Target, a WXG100 family type VII secretion target from an unclassified Nocardioides: MNIRIDPARITSGADAIASRAADMAVRRLAIERSVDSLLTGWRGDAAAAFEAQWQEWRADADRVIDGLAASTDALRCARDDLSSGDVSVGETQDRIRGRLG

Starting antibody Fv: VH: QVQLVQSGAEVKKPGSSVKVSCKASGGSLDILAVSWVRQAPGQGLEWMGGIYPAVGETNYAQKFQGRVTITADESTSTAYMELSSLRSEDTAVYYCARAISMRFYLAFWGQGTLVTVSS VL: DIVMTQSPDSLAVSLGERATINCKSSQSLLYGSKKDNLLAWYQQKPGQPPKLLIYWASTRASGVPDRFSGSGSGTDFTLTISSLQAEDVAVYYCQQGDPNRATFGQGTKVEIK

Backbone model:
């Protein structure tokens, strides 16, 4: 039995990933505002160490969000290709894999 | 491929407003920032501002603060830029661009919209 | 505001030769404890929108030929085209990716000598 990829299921999956990524972006932006407020006027070695750890954590969080956004883009592009009726499942999976790698 | 399609060219009189649309296909405008960048004839690129659609949070270049409004409609995957109190020096090609990152690395660009401001 | 300054303003290079474009920022672009650099490079051909070439100072965007490379850190950055092709004739822009705003360099026009 061949697996048939339904565009509606791809849309549902892409929307679920996008919703998670959007929630992460909202939280990341809100945390940044709170950290900026905390660091206002706070000085010394402890503040510098905290800021360094925060900057690293922010960069890592951004990379995760970036990856989820790329996955959403790939799925939505693949859905659009399948709607044309000309793209095999193998070719679609290769394009999605290429975008995620 | 993510594609951004902008509304057509406009001719405007000084003192009026213009609103340019930017619709995404093959991707989304719901996560990463959408920016607006303009380019006057023979000139370089000038960032105007951007929006994080999930929050509605906007950032504007100081030069345009008070004249530019950037919005997004996630249900239609469309972003908008409105520039008011137009002057002749606002004649430019206006681009929308979607970031590839939470940083403003603009990977997906619209075709550009020429706005001509003349009396 | 971070000022981005490119040099030279224009550059003529023979086909197959190396082209080098410099970009200097008025402030350090180092980001985080891993010292990532918030810098991107764009190519713009006449009548076309810009195309992202490099981000994070040295990461090639998808579909960008490996003859394009970015290097540098802090305030001094370089875009190198190792073997100039006819299709590389364009204006090149550097851009800093500050989380709250972006700033472009003035551009460098690359031509065939």
């Amino acid at each position: 039995m061949n697996i048939r990829i339904d565009p509606a299921r791809i849309t549902s999956g892409a929307d679920a990933i996008a919703s998670r990524a959007a929630d992460m972006a909202v939280r990341r932006l809100a945390i940044e505002r709170s950290v900026d407020s905390l660091l206002t006027g706070w000085r010394g070695d402890a503040a510098a160490a905290f800021e360094a750890q925060w900057q690293e954590w922010r960069a890592d969080a951004d990379r995760v969000i970036d990856g989820l956004a790329a996955s959403t883009d790939a799925l939505r592009c693949a859905r659009d290709d399948l709607s044309s009726g000309d793209v095999s499942v193998g070719e679609t999976q290769d394009r999605i894999r290429g975008r995620l790698g | 491929q993510v594609q951004l399609v902008q509304s057509g060219a406009e001719v405007k009189k000084p003192g009026s407003s213009v609103k340019v649309s930017c619709k995404a296909s093959g991707g989304s405008l719901d996560i990463l920032a959408v920016s607006w960048v303009r380019q006057a004839p023979g000139q370089g690129l000038e960032w105007m501002g951007g929006i994080y659609p999930a929050v509605g949070e906007t950032n504007y270049a100081q030069k345009f603060q008070g004249r530019v409004t950037i919005t997004a409609d996630e249900s239609t995957s469309t972003a908008y830029m409105e520039l008011s109190s137009l002057r002749s020096e606002d004649t430019a090609v206006y681009y929308c661009a979607r970031a590839i990152s939470m940083r403003f690395y603009l990977a997906f660009w619209g075709q550009g919209t020429l706005v001509t401001v003349s009396s | 505001d971070i000022v981005m300054t490119q040099s030279p303003d224009s550059l003529a290079v023979s086909l197959g030769e190396r082209a080098t474009i410099n970009c200097k920022s008025s402030q350090s672009l180092l980001y985080g404890s891993k010292k990532d650099n918030l810098l991107a490079w764009y190519q713009q051909k006449p009548g076309q929108p810009p195309k992202l070439l490099i981000y994070w100072a040295s990461t090639r965007a998808s579909g960008v030929p490996d003859r394009f490379s970015g290097s540098g850190s802090g305030t001094d950055f370089t875009l190198t085209i190792s073997s100039l092709q006819a299709e590389d004739v364009a204006v090149y822009y550097c851009q800093q990716g500050d989380p709250n705003r972006a700033t472009f360099g003035q551009g460098t026009k690359v031509e065939i000598k």

The site is helical, with a hydrophobic patch around target Ala25, Val26, Leu29, Ile65 and Ala69 bordered by charged residues. Heavy-chain Met102 lies against this patch, heavy-chain Arg98 pairs with target Asp73, and the light chain meets the stretch from target Arg58 to Arg63. Numbering is sequential along each chain, not by an antibody scheme. All structures and outcomes here are predictions, untested by experiment.

## Trial 1

The changes are heavy-chain Val55Ala + light-chain Asn100Tyr. Val55 rests on target Val26, while Asn100 has no lasting contact. Predicted binding is stronger, and this design becomes the reference. Ala55 still reaches Val26, and Tyr100 lies against target Glu32 and Asp36, hydrogen-bonding to the latter. The longer, hydroxyl-tipped ring plausibly adds useful contact, though neither change is isolated.

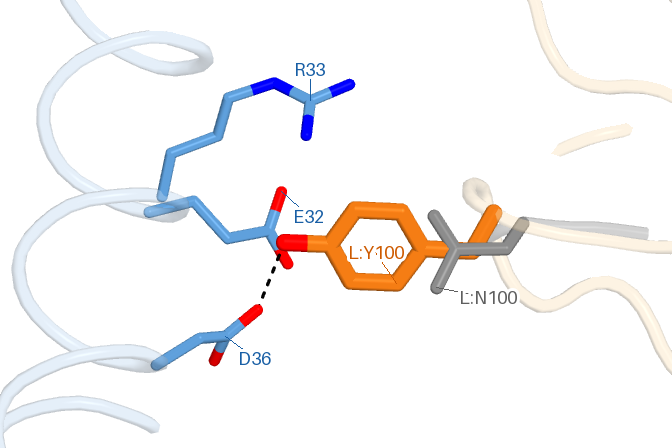
Light-chain Asn100Tyr with target Glu32, Arg33 and Asp36, showing the old side chain in gray, the new in orange and target residues in blue. Only one of the repeated predictions is pictured each time, with dashes for its possible hydrogen bonds; some don't hold up in repeat predictions, and the text doesn't count them.

## Trial 2

In heavy-chain Glu57Gln + Arg103Lys, Glu57 starts against target Leu29 and salt-bridged to Arg33. Arg103 pairs with target Asp62 but sits near the like charges of Arg28 and Arg58. The ranking is essentially unchanged, so the reference stays. Gln57 keeps Leu29 and hydrogen-bonds to Arg33, while Lys103 keeps Asp62 and remains near Arg28. These conservative changes seem to preserve the local chemistry, although light-chain Lys34 loses its salt bridge to target Glu56.

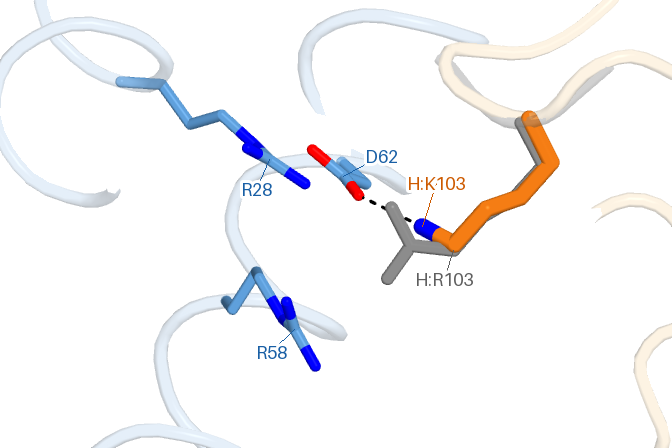
Heavy-chain Arg103Lys with target Arg28, Arg58 and Asp62.

## Trial 3

Heavy-chain Glu57Gln + Ser101Ala alters the partner of target Leu29 and Arg33 and removes a hydroxyl bonded to target Asp66. The design ranks level with the reference and is not kept. Gln57 again hydrogen-bonds to Arg33, but Ala101 only grazes Asp66. Heavy-chain Val2 also leaves target Asp73, and the light-chain Lys34 bridge to target Glu56 opens. The serine's hydrogen bond appears dispensable.

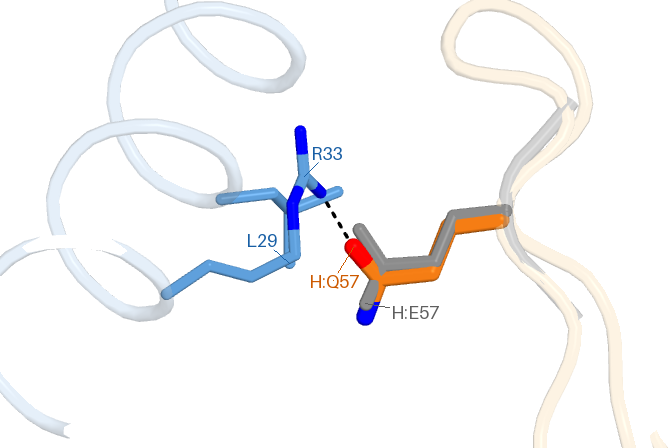
Heavy-chain Glu57Gln with target Leu29 and Arg33.

## Trial 4

Heavy-chain Ala55Leu + light-chain Tyr100Asn replaces the alanine on target Val26 and the tyrosine on target Glu32 and Asp36. The modelled interface deteriorates, and both are dropped. Leu55 extends to target Leu29, while Asn100 finds no stable partner. The heavy chain gains contacts with target Arg76 and Cys77, and light-chain Lys34 loses target Glu56. Either extra bulk at 55 or the missing ring could be responsible.

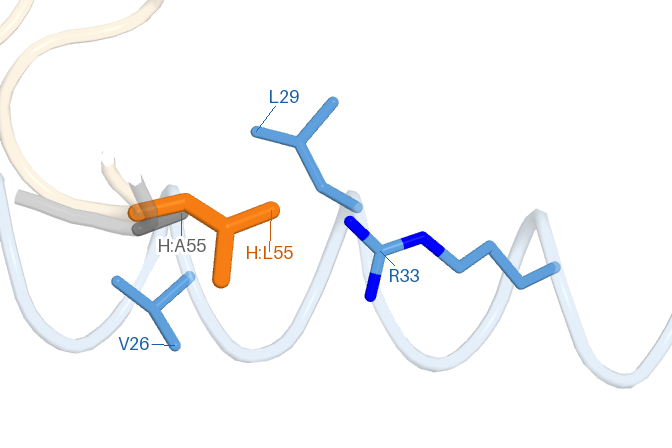
Heavy-chain Ala55Leu with target Val26, Leu29 and Arg33.

## Trial 5

Next comes heavy-chain Ser28Phe + Ala54Val + Ser101Thr + Arg103Phe. The serines hydrogen-bond to target Arg76 and Asp66 respectively, Ala54 skims target Ala22 and Val26, and Arg103 pairs with target Asp62. Predicted binding is much weaker, so the reference stands. Phe28 makes no sustained contact, Val54 meets Ala22, and Thr101 and Phe103 merely lean on Asp66 and Asp62. Heavy-chain Val2 and Met102 lose target Asp73 and Arg28, respectively. A nonpolar ring among the charges around position 103 is one plausible cause.

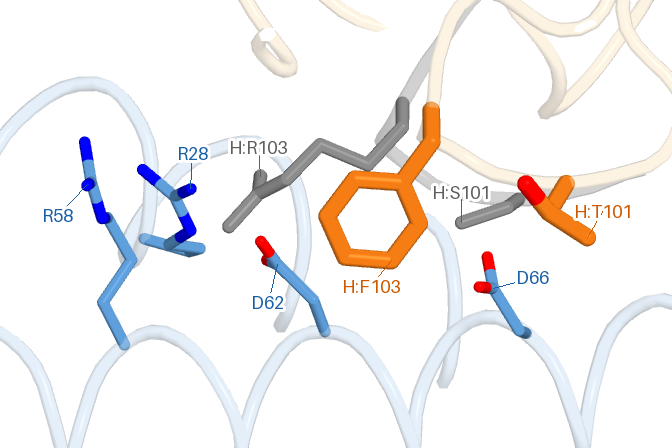
Heavy-chain Arg103Phe + Ser101Thr with target Arg28, Arg58, Asp62 and Asp66.

## Trial 6

Heavy-chain Asp30Ser + Phe104Leu removes a salt bridge to target Arg76 and shrinks a residue with no regular target contact. Predicted binding is about the same, and the pair is set aside. Ser30 brushes target Ala18 and Ala22, and Leu104 stays off the target. The bridge may be worth little, as is common for exposed ion pairs.

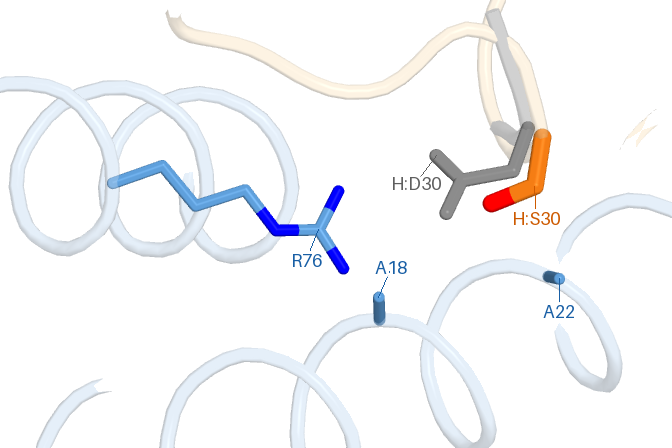
Heavy-chain Asp30Ser with target Ala18, Ala22 and Arg76.

## Trial 7

The changes are heavy-chain Leu32Val + light-chain Pro99Lys. Leu32 sits on target Ala69, and Pro99 lightly touches target Arg28 and Glu32. This design ranks lower and is discarded. Val32 hardly reaches Ala69, and Lys99 engages nothing consistently. Heavy-chain Ser101 loses its hydrogen bond to target Asp66, and heavy-chain Met102 leaves target Arg28. Valine may be too short, or losing proline may loosen the loop.

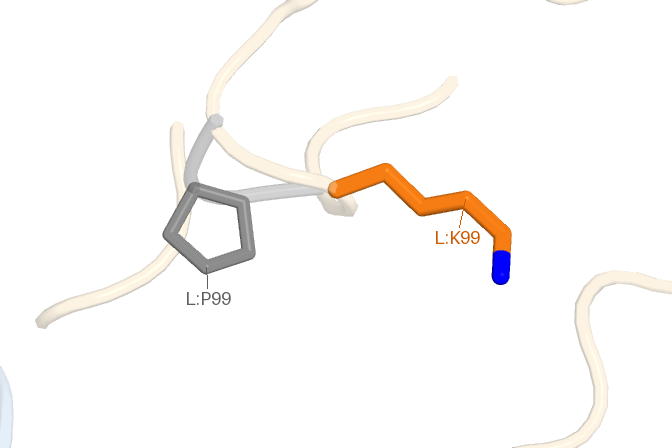
Light-chain Pro99Lys, with the old binder laid onto the new pose and no target residue near enough to draw.

## Trial 8

Heavy-chain Ala54Asp + light-chain Lys34Glu introduces acidic side chains. Ala54 skims target Ala22 and Val26, while Lys34 bridges to target Glu56 and Asp60, near Arg63. Predicted binding weakens, leaving the reference in place. Asp54 touches Ala22 but approaches target Asp23, and Glu34 gives up the bridges for a glancing contact with Arg63. Light-chain Ser33 and heavy-chain Ser101 also lose hydrogen bonds to the target. Both changes put negative charge near target carboxylates, so repulsion is a likely explanation.

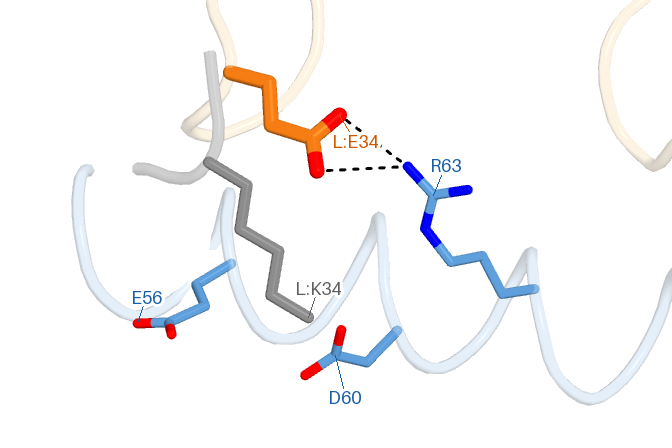
Light-chain Lys34Glu with target Glu56, Asp60 and Arg63.

## Trial 9

This trial combines heavy-chain Ala54Val + Arg103Phe + Phe104Arg with light-chain Tyr100Asn. Ala54 borders target Ala22 and Val26, Arg103 pairs with target Asp62, Phe104 has no persistent partner, and Tyr100 covers target Glu32 and Asp36. The modelled interface deteriorates sharply, and nothing is kept. Val54 settles on Ala22 and Val26, Phe103 touches Asp62, Arg104 remains unengaged, and Asn100 hydrogen-bonds to Glu32. Polar links to target Arg76 and Glu56 disappear elsewhere. Ala54Val and Arg103Phe are both shared with trial 5, and the phenylalanine looks the poorer chemical match.

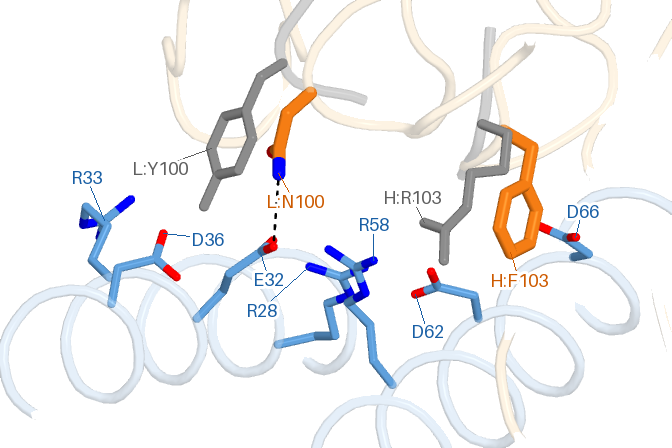
Light-chain Tyr100Asn + heavy-chain Arg103Phe with target Arg28, Glu32, Arg33, Asp36, Arg58, Asp62 and Asp66.

## Trial 10

The changes are heavy-chain Glu57Gln + Ser101Thr + Arg103Lys + Tyr105Phe. The first three old residues make polar links to target Arg33, Asp66 and Asp62 respectively, while Tyr105 has no stable contact. The design ranks higher and becomes the reference. Gln57 hydrogen-bonds to Arg33, Thr101 rests on Asp66, and Phe105 stays off the target. Lys103 remains near target Arg28 and Arg58 without the Asp62 bridge, and light-chain Tyr31 leaves target Ala59. These contacts do not explain the gain. Since Gln57 and Lys103 together are neutral in trial 2, Thr101 or Phe105 may help, perhaps by shaping the loop.

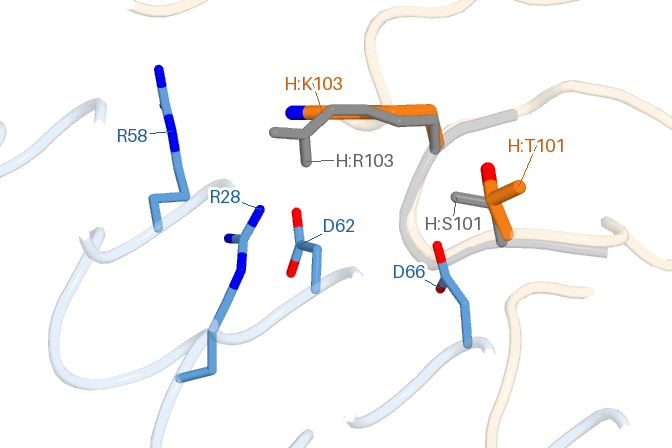
Heavy-chain Arg103Lys + Ser101Thr with target Arg28, Arg58, Asp62 and Asp66.

## Trial 11

Heavy-chain Tyr52His + Phe108Val joins light-chain Tyr31Arg + Lys34Thr. Tyr52 lies on target Leu29, Phe108 grazes target Asp73, Tyr31 hydrogen-bonds to target Arg58 and Asp62, and Lys34 lies against target Arg63. The design ranks far lower and is rejected. Its placement on the target is too uncertain to read contacts from. Losing several aromatic rings and placing arginine near target Arg58 could each contribute.

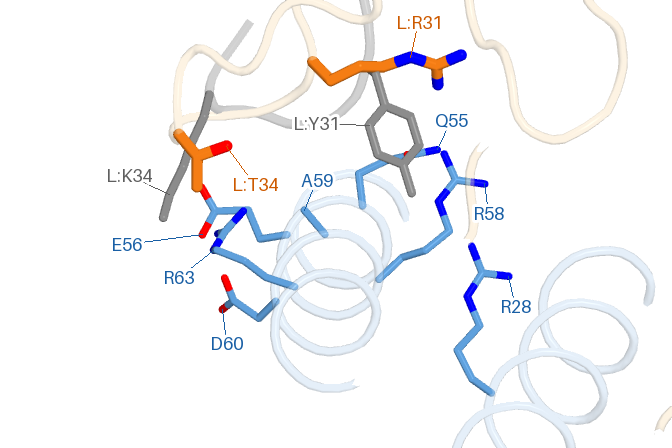
Light-chain Tyr31Arg + Lys34Thr with target Arg28, Gln55, Glu56, Arg58, Ala59, Asp60 and Arg63.

## Trial 12

In heavy-chain Ala54Val + light-chain Tyr100Asn, the alanine starts at the edge of target Ala22 and Val26, and the tyrosine touches and hydrogen-bonds to target Glu32. The modelled interface holds level, and the reference is retained. Val54 contacts Ala22 and Val26 more fully, Asn100 has no lasting partner, and heavy-chain Met102 loses target Arg28. The changes may offset each other, or both may matter little here. Their tolerance points further toward heavy-chain Phe103 as a cause in trials 5 and 9.

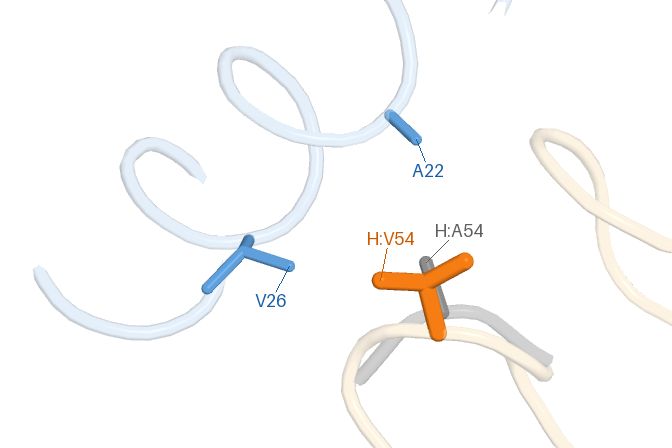
Heavy-chain Ala54Val with target Ala22 and Val26.

## Trial 13

Heavy-chain Ala55Trp + light-chain Asp36Tyr replaces the alanine on target Val26 and an aspartate salt-bridged to target Arg63. Predicted binding is far weaker, and neither is carried forward. Trp55 spreads over target Val26, Leu29, Ala30 and Arg33, while heavy-chain Gln57 loses Leu29 and heavy-chain Met102 loses target Arg28. Tyr36 only brushes target Ala59 and Arg63. Bulk at 55 may displace its neighbours, consistent with trial 4, but the lost bridge could matter as much.

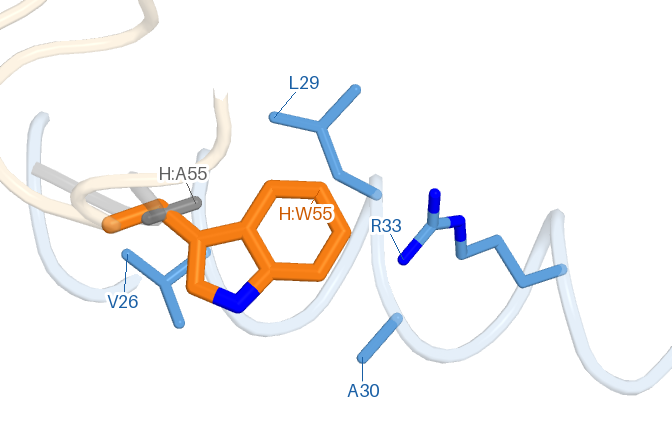
Heavy-chain Ala55Trp with target Val26, Leu29, Ala30 and Arg33.

## Trial 14

Heavy-chain Leu32Glu + Thr101Ile changes the residues resting on target Ala69 and Asp66, respectively. The design falls far below the reference and is dropped. No reliable binding arrangement emerges. Glutamate would bring charge to a nonpolar contact, and isoleucine would put more hydrocarbon against a carboxylate, so either could be at fault.

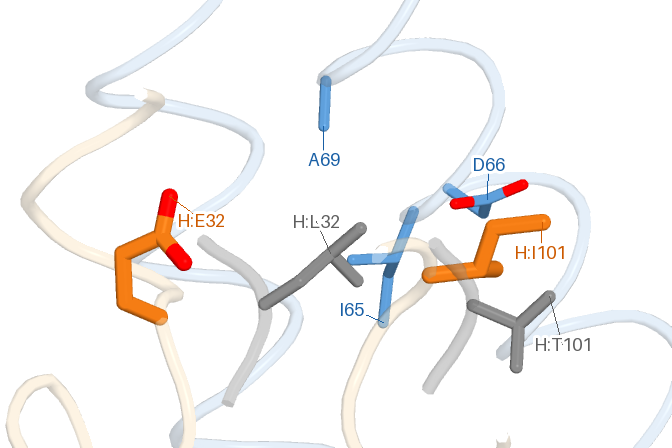
Heavy-chain Leu32Glu + Thr101Ile with target Ile65, Asp66 and Ala69.

## Trial 15

Heavy-chain Asp30Ser + Phe104Leu returns on the current reference, where Asp30 still pairs with target Arg76 and Phe104 has no regular contact. The modelled interface improves, and both changes are kept. Ser30 again just skims target Ala18 and Ala22, and Leu104 stays unengaged, so direct contacts offer no explanation. The contrast with trial 6 suggests dependence on the changes from trial 10, several of which surround position 104.

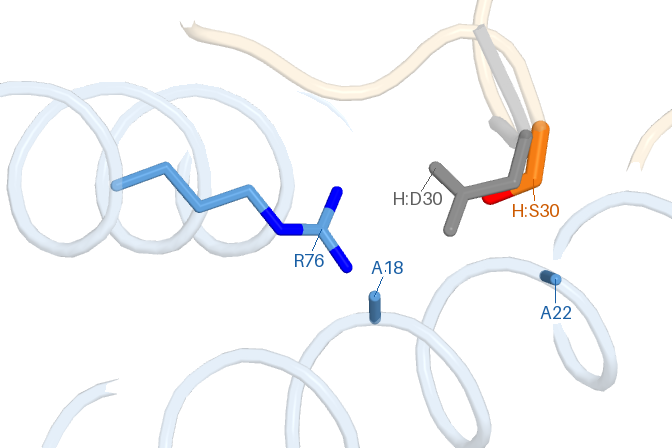
Heavy-chain Asp30Ser with target Ala18, Ala22 and Arg76.

## What the target wants

The best design, from trial 15, ranks far above the start and has a confidently predicted interface. It carries heavy-chain Asp30Ser + Val55Ala + Glu57Gln + Ser101Thr + Arg103Lys + Phe104Leu + Tyr105Phe and light-chain Asn100Tyr.

Final sequence: VH: QVQLVQSGAEVKKPGSSVKVSCKASGGSLSILAVSWVRQAPGQGLEWMGGIYPAAGQTNYAQKFQGRVTITADESTSTAYMELSSLRSEDTAVYYCARAITMKLFLAFWGQGTLVTVSS VL: DIVMTQSPDSLAVSLGERATINCKSSQSLLYGSKKDNLLAWYQQKPGQPPKLLIYWASTRASGVPDRFSGSGSGTDFTLTISSLQAEDVAVYYCQQGDPYRATFGQGTKVEIK

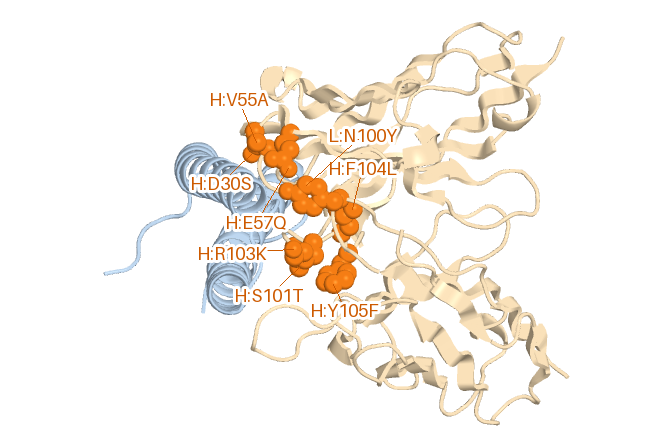
The final complex, with the target pale blue, the binder pale orange and side chains that differ from the start as orange spheres.

The predictions favor nonpolar cover for the target's hydrophobic patch. Heavy-chain Met102 spans target Ala25, Leu29 and Ile65 and bonds through its backbone to Asp66. Heavy-chain Ile31 and Leu32 cover target Ala69, and heavy-chain Tyr52 covers Leu29. Met102, Ile31 and the heavy-chain Arg98 bridge to target Asp73 are never varied, so their importance is inferred from structure alone.

Around this core, the favored heavy-chain residues are alanine at 55, glutamine or glutamate at 57, a small side chain such as threonine at 101, and lysine or arginine at 103. Ser30, Leu104 and Phe105 belong to improving combinations without a clear structural reason. On the light chain, the predictions favor keeping Tyr31 by target Asp62, Lys34 by target Asp60, and Asp36, although its bridge to target Arg63 is absent from the final model. Light-chain Tyr100 suits target Glu32 but is not always needed.

Since every trial combines changes, the cautions are provisional. The predictions argue against bulk at heavy-chain 55, phenylalanine at heavy-chain 103, a shorter or charged residue at heavy-chain 32, and acids at heavy-chain 54 or light-chain 34. Matching each side chain's size and polarity to its surroundings appears to matter more than accumulating contacts or salt bridges.